Side-chain changes in a minibinder for a Ladona fulva epimerase/dehydratase domain protein

Target sequence: MICAQVHSAKLENKPTVQVLGTGKPLRQFIYSKDLGKLIVWVLREYPEVQPIILSVGEEDEVSIKDAAVAIKDAFGYEGELVFDTSAADGQFKKTASNAKLRKYLLDFKFTPFCQAIKETVDWYNENYEHIRK

Starting binder sequence: ESLEDLLVRLLNARNDEEMKESAREVTERIREELIEPPTHVIYVPAEQLSGDYDVKITIKRKGGRTIIELERN

Folding the sequences together gives this model.
């Protein structure tokens, strides 16, 4: 995961972080706190045996590169992001519908991407810097 | 520390060792907080961990136990 890679690289003063592919593909990134809330909801309330997709809306796709740059900047990591173009990019888009989630939780508000990045960075700084051995 | 907090630690794990340790803690907390009749296998795949289809979370209940499985594709 890009956040864990960048955080570890900053703590270890690594000069680079490698990101697989070109970074051009678009993905739906979900904030771990939002996902945690949805998993708890599934455990307590989701009534079907059928699978459910827990994802942001399709309109919230971002490129892997834009996500990686935002994460780097939010951590204040001064090293270089190196995109490993020898690895296959996979699909340009991996769009998933969250229509079933919206059916059950019409009013669930996903954290906006920029706020999610900031809060994730704060979480890594608090939880690993305090837990350092 | 709430079940949500434990899930966030699991979802933000930096490596396989942290992920396995966090999954054990989540499983134990679920057993403590969610009193259910024994023996449903509840299959809940989560397709979007960290905003990508590369990781799938399956939460199962089997024989009175909760099992959390994480798969990378």
């Amino acid at each position: 995961m890009i956040c864990a890679q960048v955080h570890s690289a900053k703590l270890e003063n690594k000069p680079t972080v490698q990101v697989l592919g070109t970074g051009k593909p678009l993905r739906q990134f979900i904030y771990s706190k939002d996902l945690g809330k949805l998993i708890v909801w599934v455990l307590r309330e989701y009534p079907e045996v059928q699978p459910i997709i827990l994802s942001v809306g399709e309109e919230d796709e971002v490129s892997i590169k834009d996500a990686a740059v935002a994460i780097k900047d939010a951590f204040g990591y001064e090293g270089e992001l190196v995109f490993d173009t020898s690895a296959a990019d996979g699909q340009f888009k991996k769009t998933a519908s969250n229509a079933k989630l919206r059916k059950y939780l019409l009013d669930f508000k996903f954290t906006p991407f920029c706020q999610a990045i900031k809060e994730t960075v704060d979480w890594y700084n608090e939880n690993y810097e305090h837990i350092r051995k | 520390e709430s079940l949500e907090d434990l899930l966030v630690r699991l979802l933000n794990a930096r490596n396989d060792e942290e992920m396995k340790e966090s999954a054990r803690e989540v499983t134990e907390r679920i057993r403590e907080e969610l009193i259910e009749p024994p023996t449903h296998v509840i299959y809940v795949p989560a397709e979007q961990l960290s905003g990508d289809y590369d990781v799938k979370i399956t939460i199962k209940r089997k024989g009175g136990r909760t099992i959390i499985e994480l798969e990378r594709n």

The target is an NAD-dependent epimerase/dehydratase domain-containing protein from Ladona fulva. The 73-residue binder lies against a target helix bearing the nonpolar Leu35, Ile39, Val40 and Leu43, and reaches the target's aromatic Trp123, Tyr124 and Tyr128. Binder Asn12 hydrogen-bonds to target Ser32, and binder Glu33 forms a salt bridge with target Arg44.

All structures, and all judgments of whether a change helps or harms binding, are computed rather than measured. Each mutant is compared with the reference, the best design so far. Changed residues always belong to the binder, and their contact partners to the target.

The first mutant changes Arg9 to Gln, Arg14 to Tyr, Ile30 to Trp and Glu47 to Met. Arg9 touches Trp123, Arg14 meets Ala4 and Tyr128, and Ile30 meets Leu43, while Glu47 has no steady partner. Predicted affinity is sharply down. No reliable pose emerges, perhaps because tryptophan is too bulky beside target Leu43.

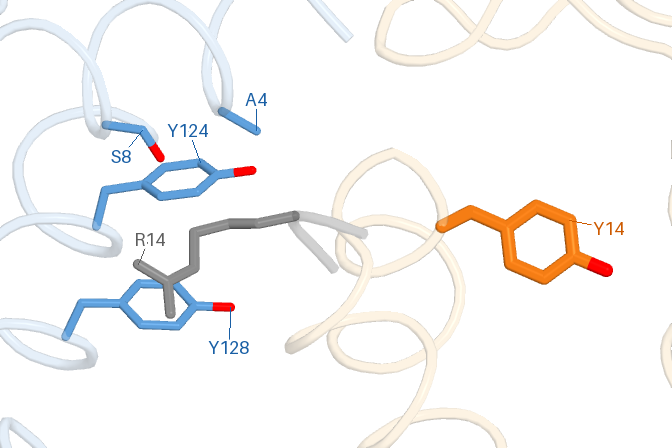
Arg14 to Tyr, overlaid on the earlier pose near target Ala4 and Tyr128, with the old side chain gray, the new orange and target residues blue. In every panel, a dashed line is a polar contact in that particular model; the text follows the consensus of the predictions, so the two can differ.

Next come Leu3 to Ala, Glu18 to Lys, Ala46 to Val and Tyr53 to Phe. Leu3 rests on Val40, Glu18 hydrogen-bonds to Tyr128, Tyr53 grazes Lys94, and Ala46 lacks a steady contact. The prediction is a large setback. The binder cannot be placed confidently; trimming the leucine and reversing a charge may both contribute.

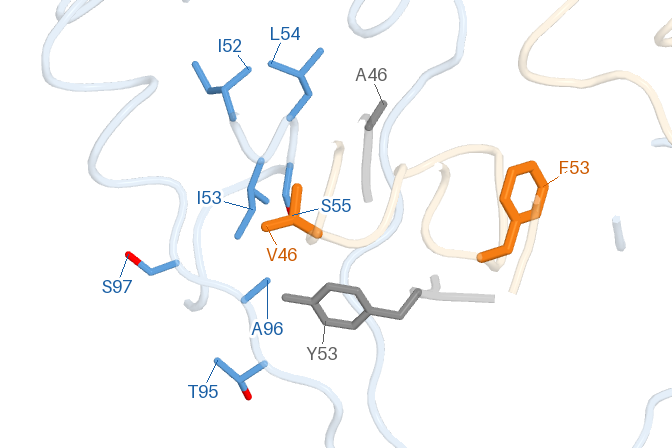
Ala46 to Val and Tyr53 to Phe, overlaid on the earlier pose near target Ile53, Ser55 and Ala96.

The third mutant changes Gln48 to Leu and Gly51 to His. Gln48 brushes Ile30 and Leu35, while Gly51 has no steady partner. Relative to the reference, predicted affinity rises, and both changes carry forward. Leu48 also brushes Phe29 and Ser32, His51 grazes Met1, and binder Ser50 gains a backbone hydrogen bond with Met1. The pair may seat the loop better on this largely nonpolar surface.

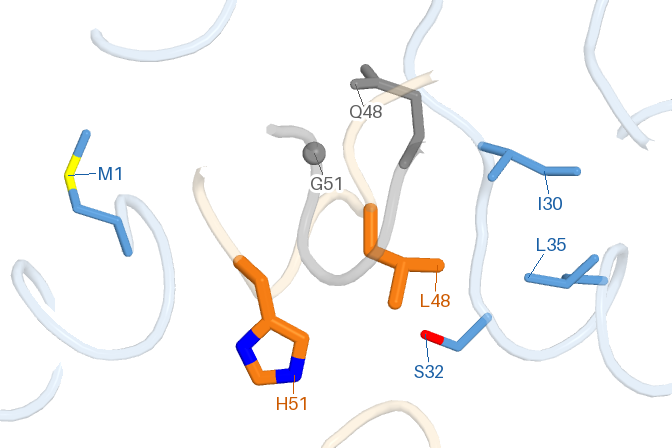
Gln48 to Leu and Gly51 to His near target Met1, Ile30 and Leu35, with the old binder overlaid on the new pose.

Val8 to Thr, Val26 to Ala, Tyr43 to Glu and Ile68 to Val follow. Val8 touches Lys33 and Trp123, Tyr43 pairs its backbone with Ile52, Ile68 grazes Ile39, and Val26 has no steady contact. Computed affinity is down. Thr8 meets Ser32 and Lys33, Glu43 adds a backbone bond to Leu54, and binder Asn12 loses Tyr124. The contacts offer no clear explanation, though the two smaller side chains might loosen the binder's core.

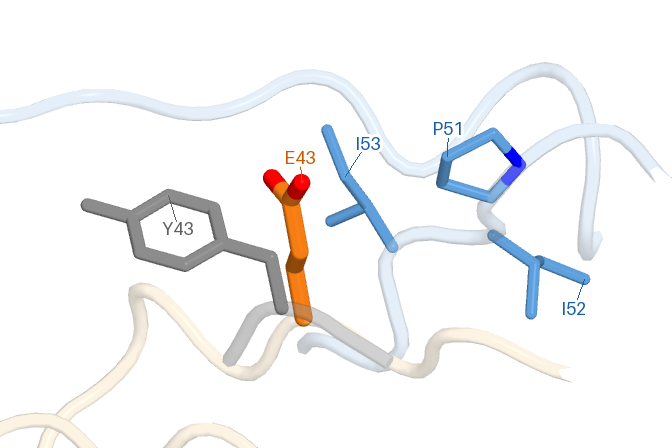
Tyr43 to Glu beside target Pro51, Ile52 and Ile53.

The fifth mutant changes Arg14 to Ala, Ile30 to Gln, Ile42 to Leu and Ser50 to Leu. Arg14 touches Tyr128, Ile30 meets Leu43, Ile42 meets Val42 and Leu54, and Ser50 contacts Met1 and Tyr124. In sum, the model predicts a major setback. With no dependable pose, crowding at position 50 and lost nonpolar contact at 30 are only possibilities.

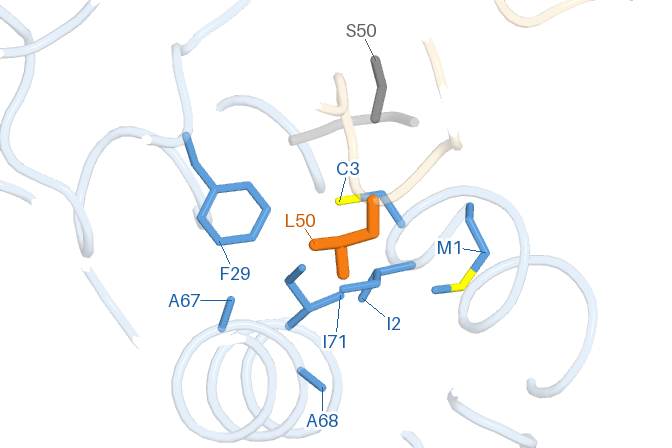
Ser50 to Leu, overlaid on the earlier pose near target Met1, Cys3 and Phe29.

His40 to Ile is then paired with Asp52 to Met. His40 lies against Val42 and Tyr46 and hydrogen-bonds to the Glu48 backbone; Asp52 touches Met1. Predicted affinity falls steeply. The pose shifts, Ile40 keeps only Val42, and Met52 moves to Phe29. An isoleucine side chain cannot hydrogen-bond, which may remove an anchor.

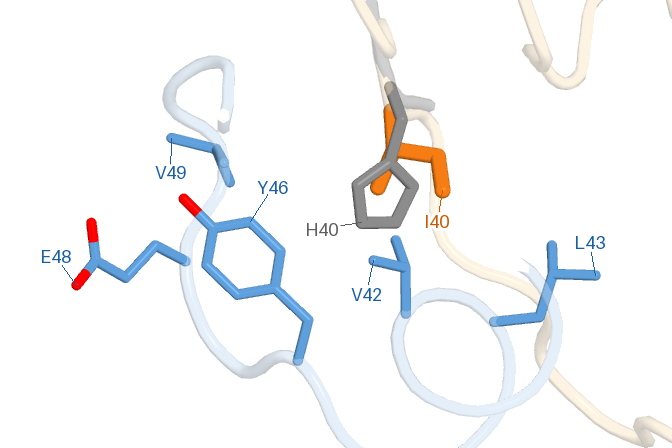
His40 to Ile beside target Val42, Tyr46 and Glu48.

The seventh mutant changes Asn12 to Pro and Ser50 to Tyr. Asn12 engages Ser32, Trp123 and Tyr124, and Ser50 contacts Met1 and Tyr124. Modelled affinity is far down, and the pose is uncertain. Proline probably distorts the helix and cannot replace asparagine's hydrogen bonding, while tyrosine may crowd the loop.

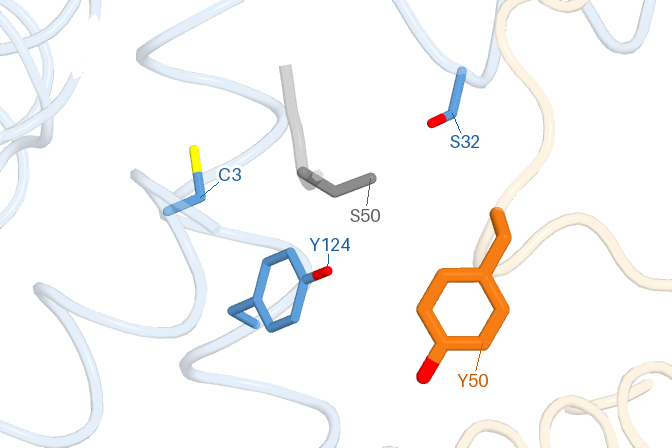
Ser50 to Tyr, overlaid on the earlier pose near target Cys3, Ser32 and Tyr124.

Next are Glu4 to Met, Arg14 to Gln, Tyr43 to Asn and Leu49 to Phe. The first three originally contact Lys37, Tyr128 and Ile52, respectively. Leu49 nestles among Phe29, Ala116 and Ile117, its backbone bonded to Ile30. The computed result is a large setback. The first three positions gain partners, but Phe49 trades Ala116 for Phe113 and loses the backbone bond, suggesting that the ring displaces the loop.

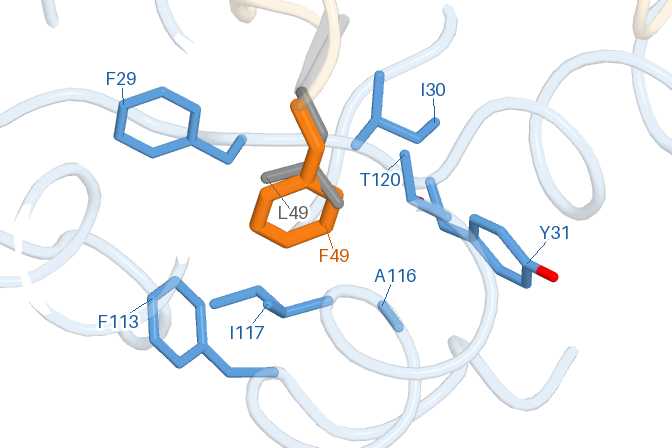
Leu49 to Phe among target Phe29, Phe113, Ala116 and Ile117.

The ninth mutant changes Leu3 to Pro, beside target Val40, and Leu49 to Tyr, in the same target pocket. Expected affinity falls below the reference. Pro3 keeps Val40, but Tyr49 merely grazes Phe29, again suggesting that a ring fits poorly.

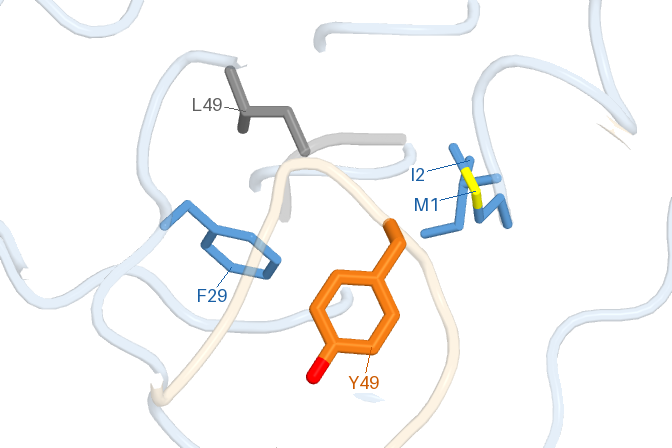
Leu49 to Tyr near target Met1, Ile2 and Phe29, with the old binder overlaid on the new pose.

Tyr43 to Glu, Leu49 to Glu, Asp52 to Ala and Ile57 to Leu replace residues touching Ile52, the Phe29 pocket, Met1 and Ile39, respectively. Predicted affinity is down. Leu57 keeps Ile39, and Glu49 keeps its backbone bond but loses Phe29 and Ala116. A charge in this nonpolar pocket is probably costly.

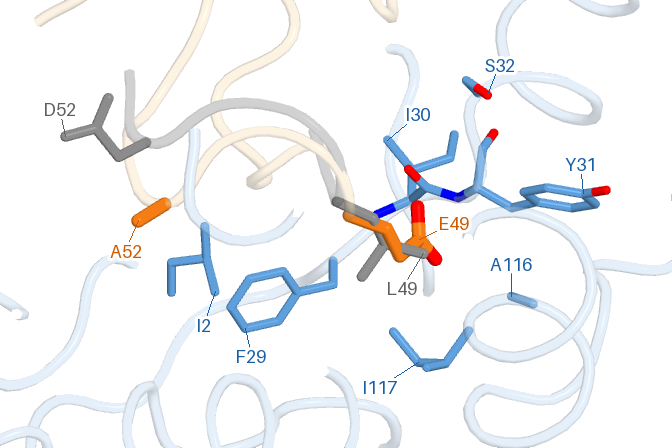
Leu49 to Glu and Asp52 to Ala near target Ile2, Phe29 and Ile117.

The eleventh mutant changes Glu18 to Lys, Ile30 to Val, Ile42 to Thr and Ile57 to Arg. Glu18 bonds to Tyr128, and the isoleucines together cover Ile39, Val42, Leu43 and Leu54. This is a severe predicted setback. No trustworthy pose results, plausibly because polar groups now face a hydrophobic surface.

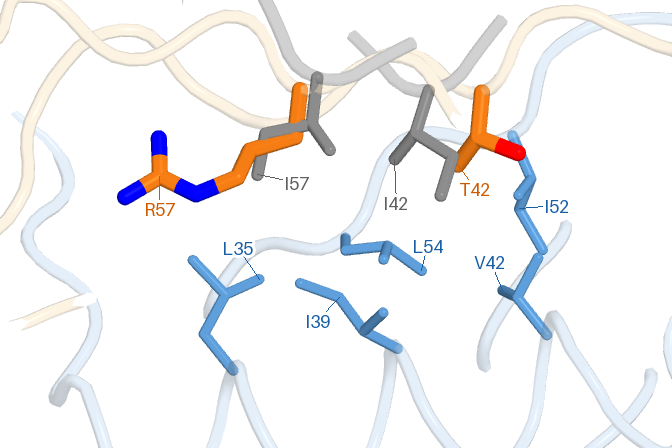
Ile42 to Thr and Ile57 to Arg near target Ile39, Val42 and Leu54.

Leu3 to Met, Leu11 to Gln, Asn12 to Gln and Ala46 to Gly come next. Leu3 touches Val40, Leu11 meets Ser32 and Leu35, Asn12 bonds to Ser32 and Tyr124, and Ala46 meets Gln28. Computed affinity falls greatly, leaving the pose unresolved. Glutamine may be too polar at position 11 and too long at 12.

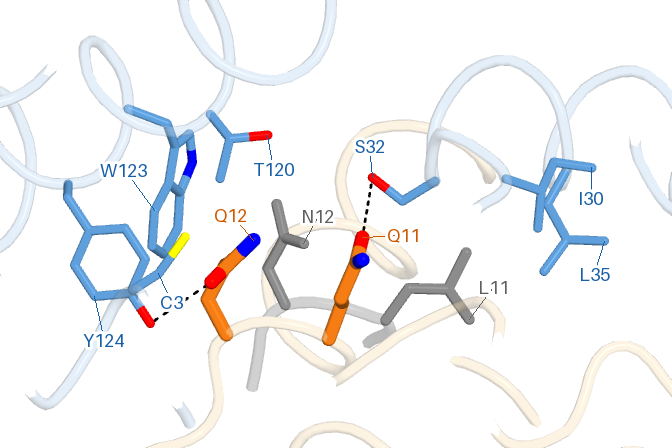
Leu11 to Gln and Asn12 to Gln near target Ser32, Leu35 and Trp123.

The thirteenth mutant changes Arg9 to Val, Leu48 to Phe, Ile57 to Glu and Ile59 to Phe. Arg9 grazes Trp123, Leu48 brushes the surface around Ile30, and the isoleucines cover Ile39 and Leu43. Predicted affinity is sharply down. Val9 and Phe48 settle on Trp123 and Phe29, but Glu57 loses steady contact and Phe59 only grazes Ile39. Poorer coverage of the target helix is a likely cause.

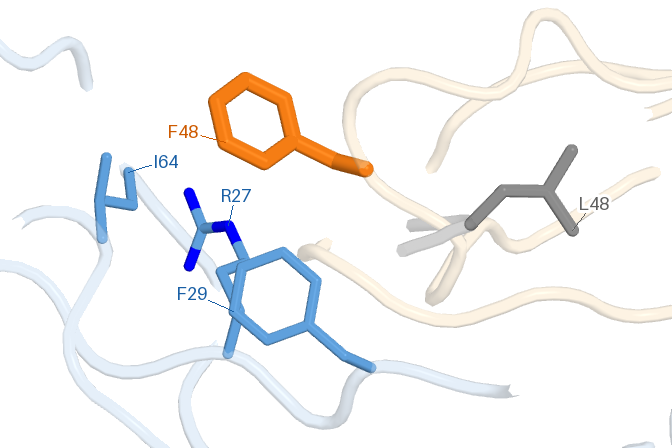
Leu48 to Phe near target Arg27, Phe29 and Ile64, with the old binder overlaid on the new pose.

Another mutant combines His40 to Ser, Tyr43 to Phe, Leu48 to Pro and His51 to Ser. His40 and Tyr43 bond to the backbones of Glu48 and Ile52, while Leu48 and His51 make light contacts around Ile30 and Met1. The prediction is a setback. Both bonds disappear, as does that of binder Ser50 to Met1, which may explain the decline.

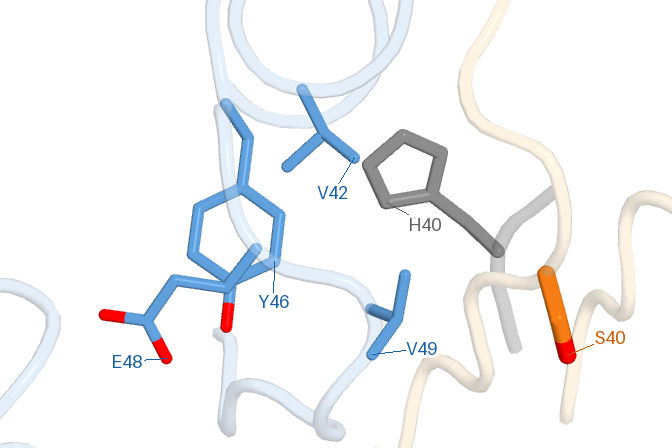
His40 to Ser beside target Val42, Tyr46, Glu48 and Val49.

Ile42 to Lys and Leu49 to Ile alter the residues lying against Val42 and Leu54 and in the Phe29 pocket, respectively. Modelled affinity falls. Lys42 meets Pro51 instead, and Ile49 has no steady partner. Lysine may avoid burial, and isoleucine, branching nearer the backbone, may not fit where leucine does.

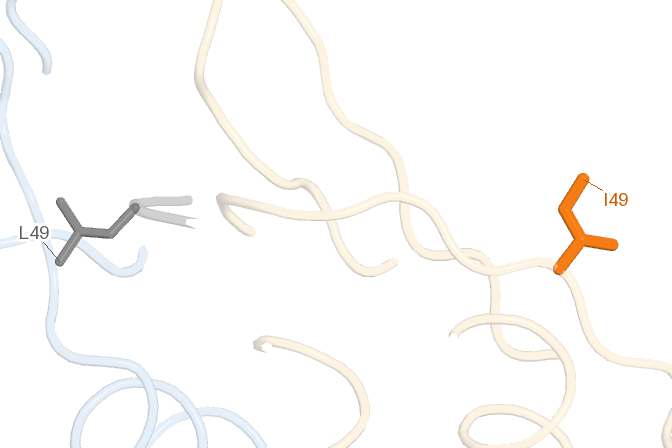
Leu49 to Ile, with the old binder overlaid on the new pose.

With the third mutant still the reference, Leu7 to Phe, Val8 to Thr, Tyr43 to Asn and Ser50 to Thr are combined. Leu7 touches Gly36 and Ile39, Val8 meets Lys33 and Trp123, Tyr43 pairs with Ile52, and Ser50 contacts Met1 and Tyr124. Predicted affinity is up, and all four changes are kept. Phe7 spans Ile39, Val40 and Leu43, Thr8 meets Ser32 and Lys33, Asn43 adds a backbone bond to Leu54, and Thr50 touches Trp123 while its backbone bonds to Tyr124. Broader nonpolar contact may outweigh hydrogen bonds lost by binder Asn12 and Glu18, but no single change can be credited.

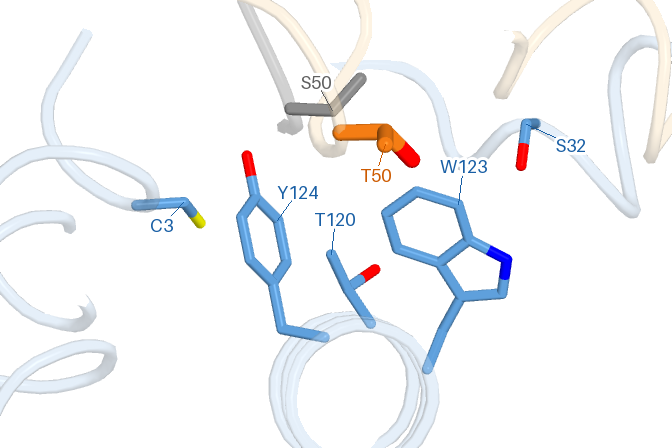
Ser50 to Thr near target Ser32, Trp123 and Tyr124.

This mutant is the best overall, predicted to bind far better than the start. It carries Phe7, Thr8, Asn43, Leu48, Thr50 and His51.

Final binder sequence: ESLEDLFTRLLNARNDEEMKESAREVTERIREELIEPPTHVINVPAELLTHDYDVKITIKRKGGRTIIELERN

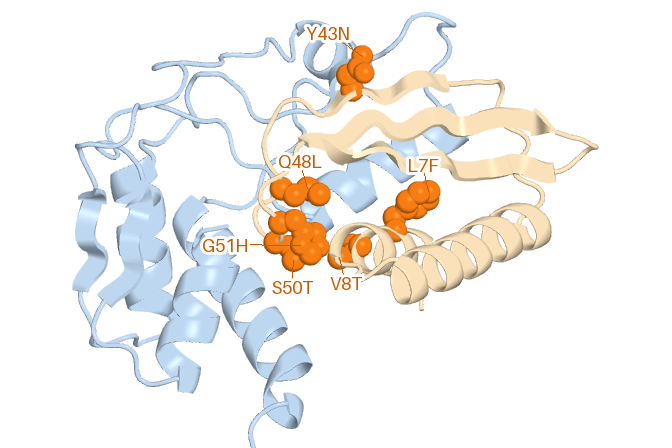
The final complex, target pale blue and binder pale orange, with side chains that differ from the start as orange spheres.

The predictions favor a binder that covers the target's Leu35 to Leu43 helix face with nonpolar side chains at positions 7, 11, 30, 42, 57 and 59, and places leucine at 49 among target Phe29, Ala116 and Ile117. Around these, they favor hydrogen bonds from binder Asn12 and His40, a salt bridge from Glu33, a small polar residue at 50, and backbone pairing with target Ile30, Ile52 and Leu54. Because changes always come in groups, individual preferences remain inferences. The features to avoid appear to be charges on the hydrophobic face, rings or isoleucine at 49, bulk at 50 and proline at 12.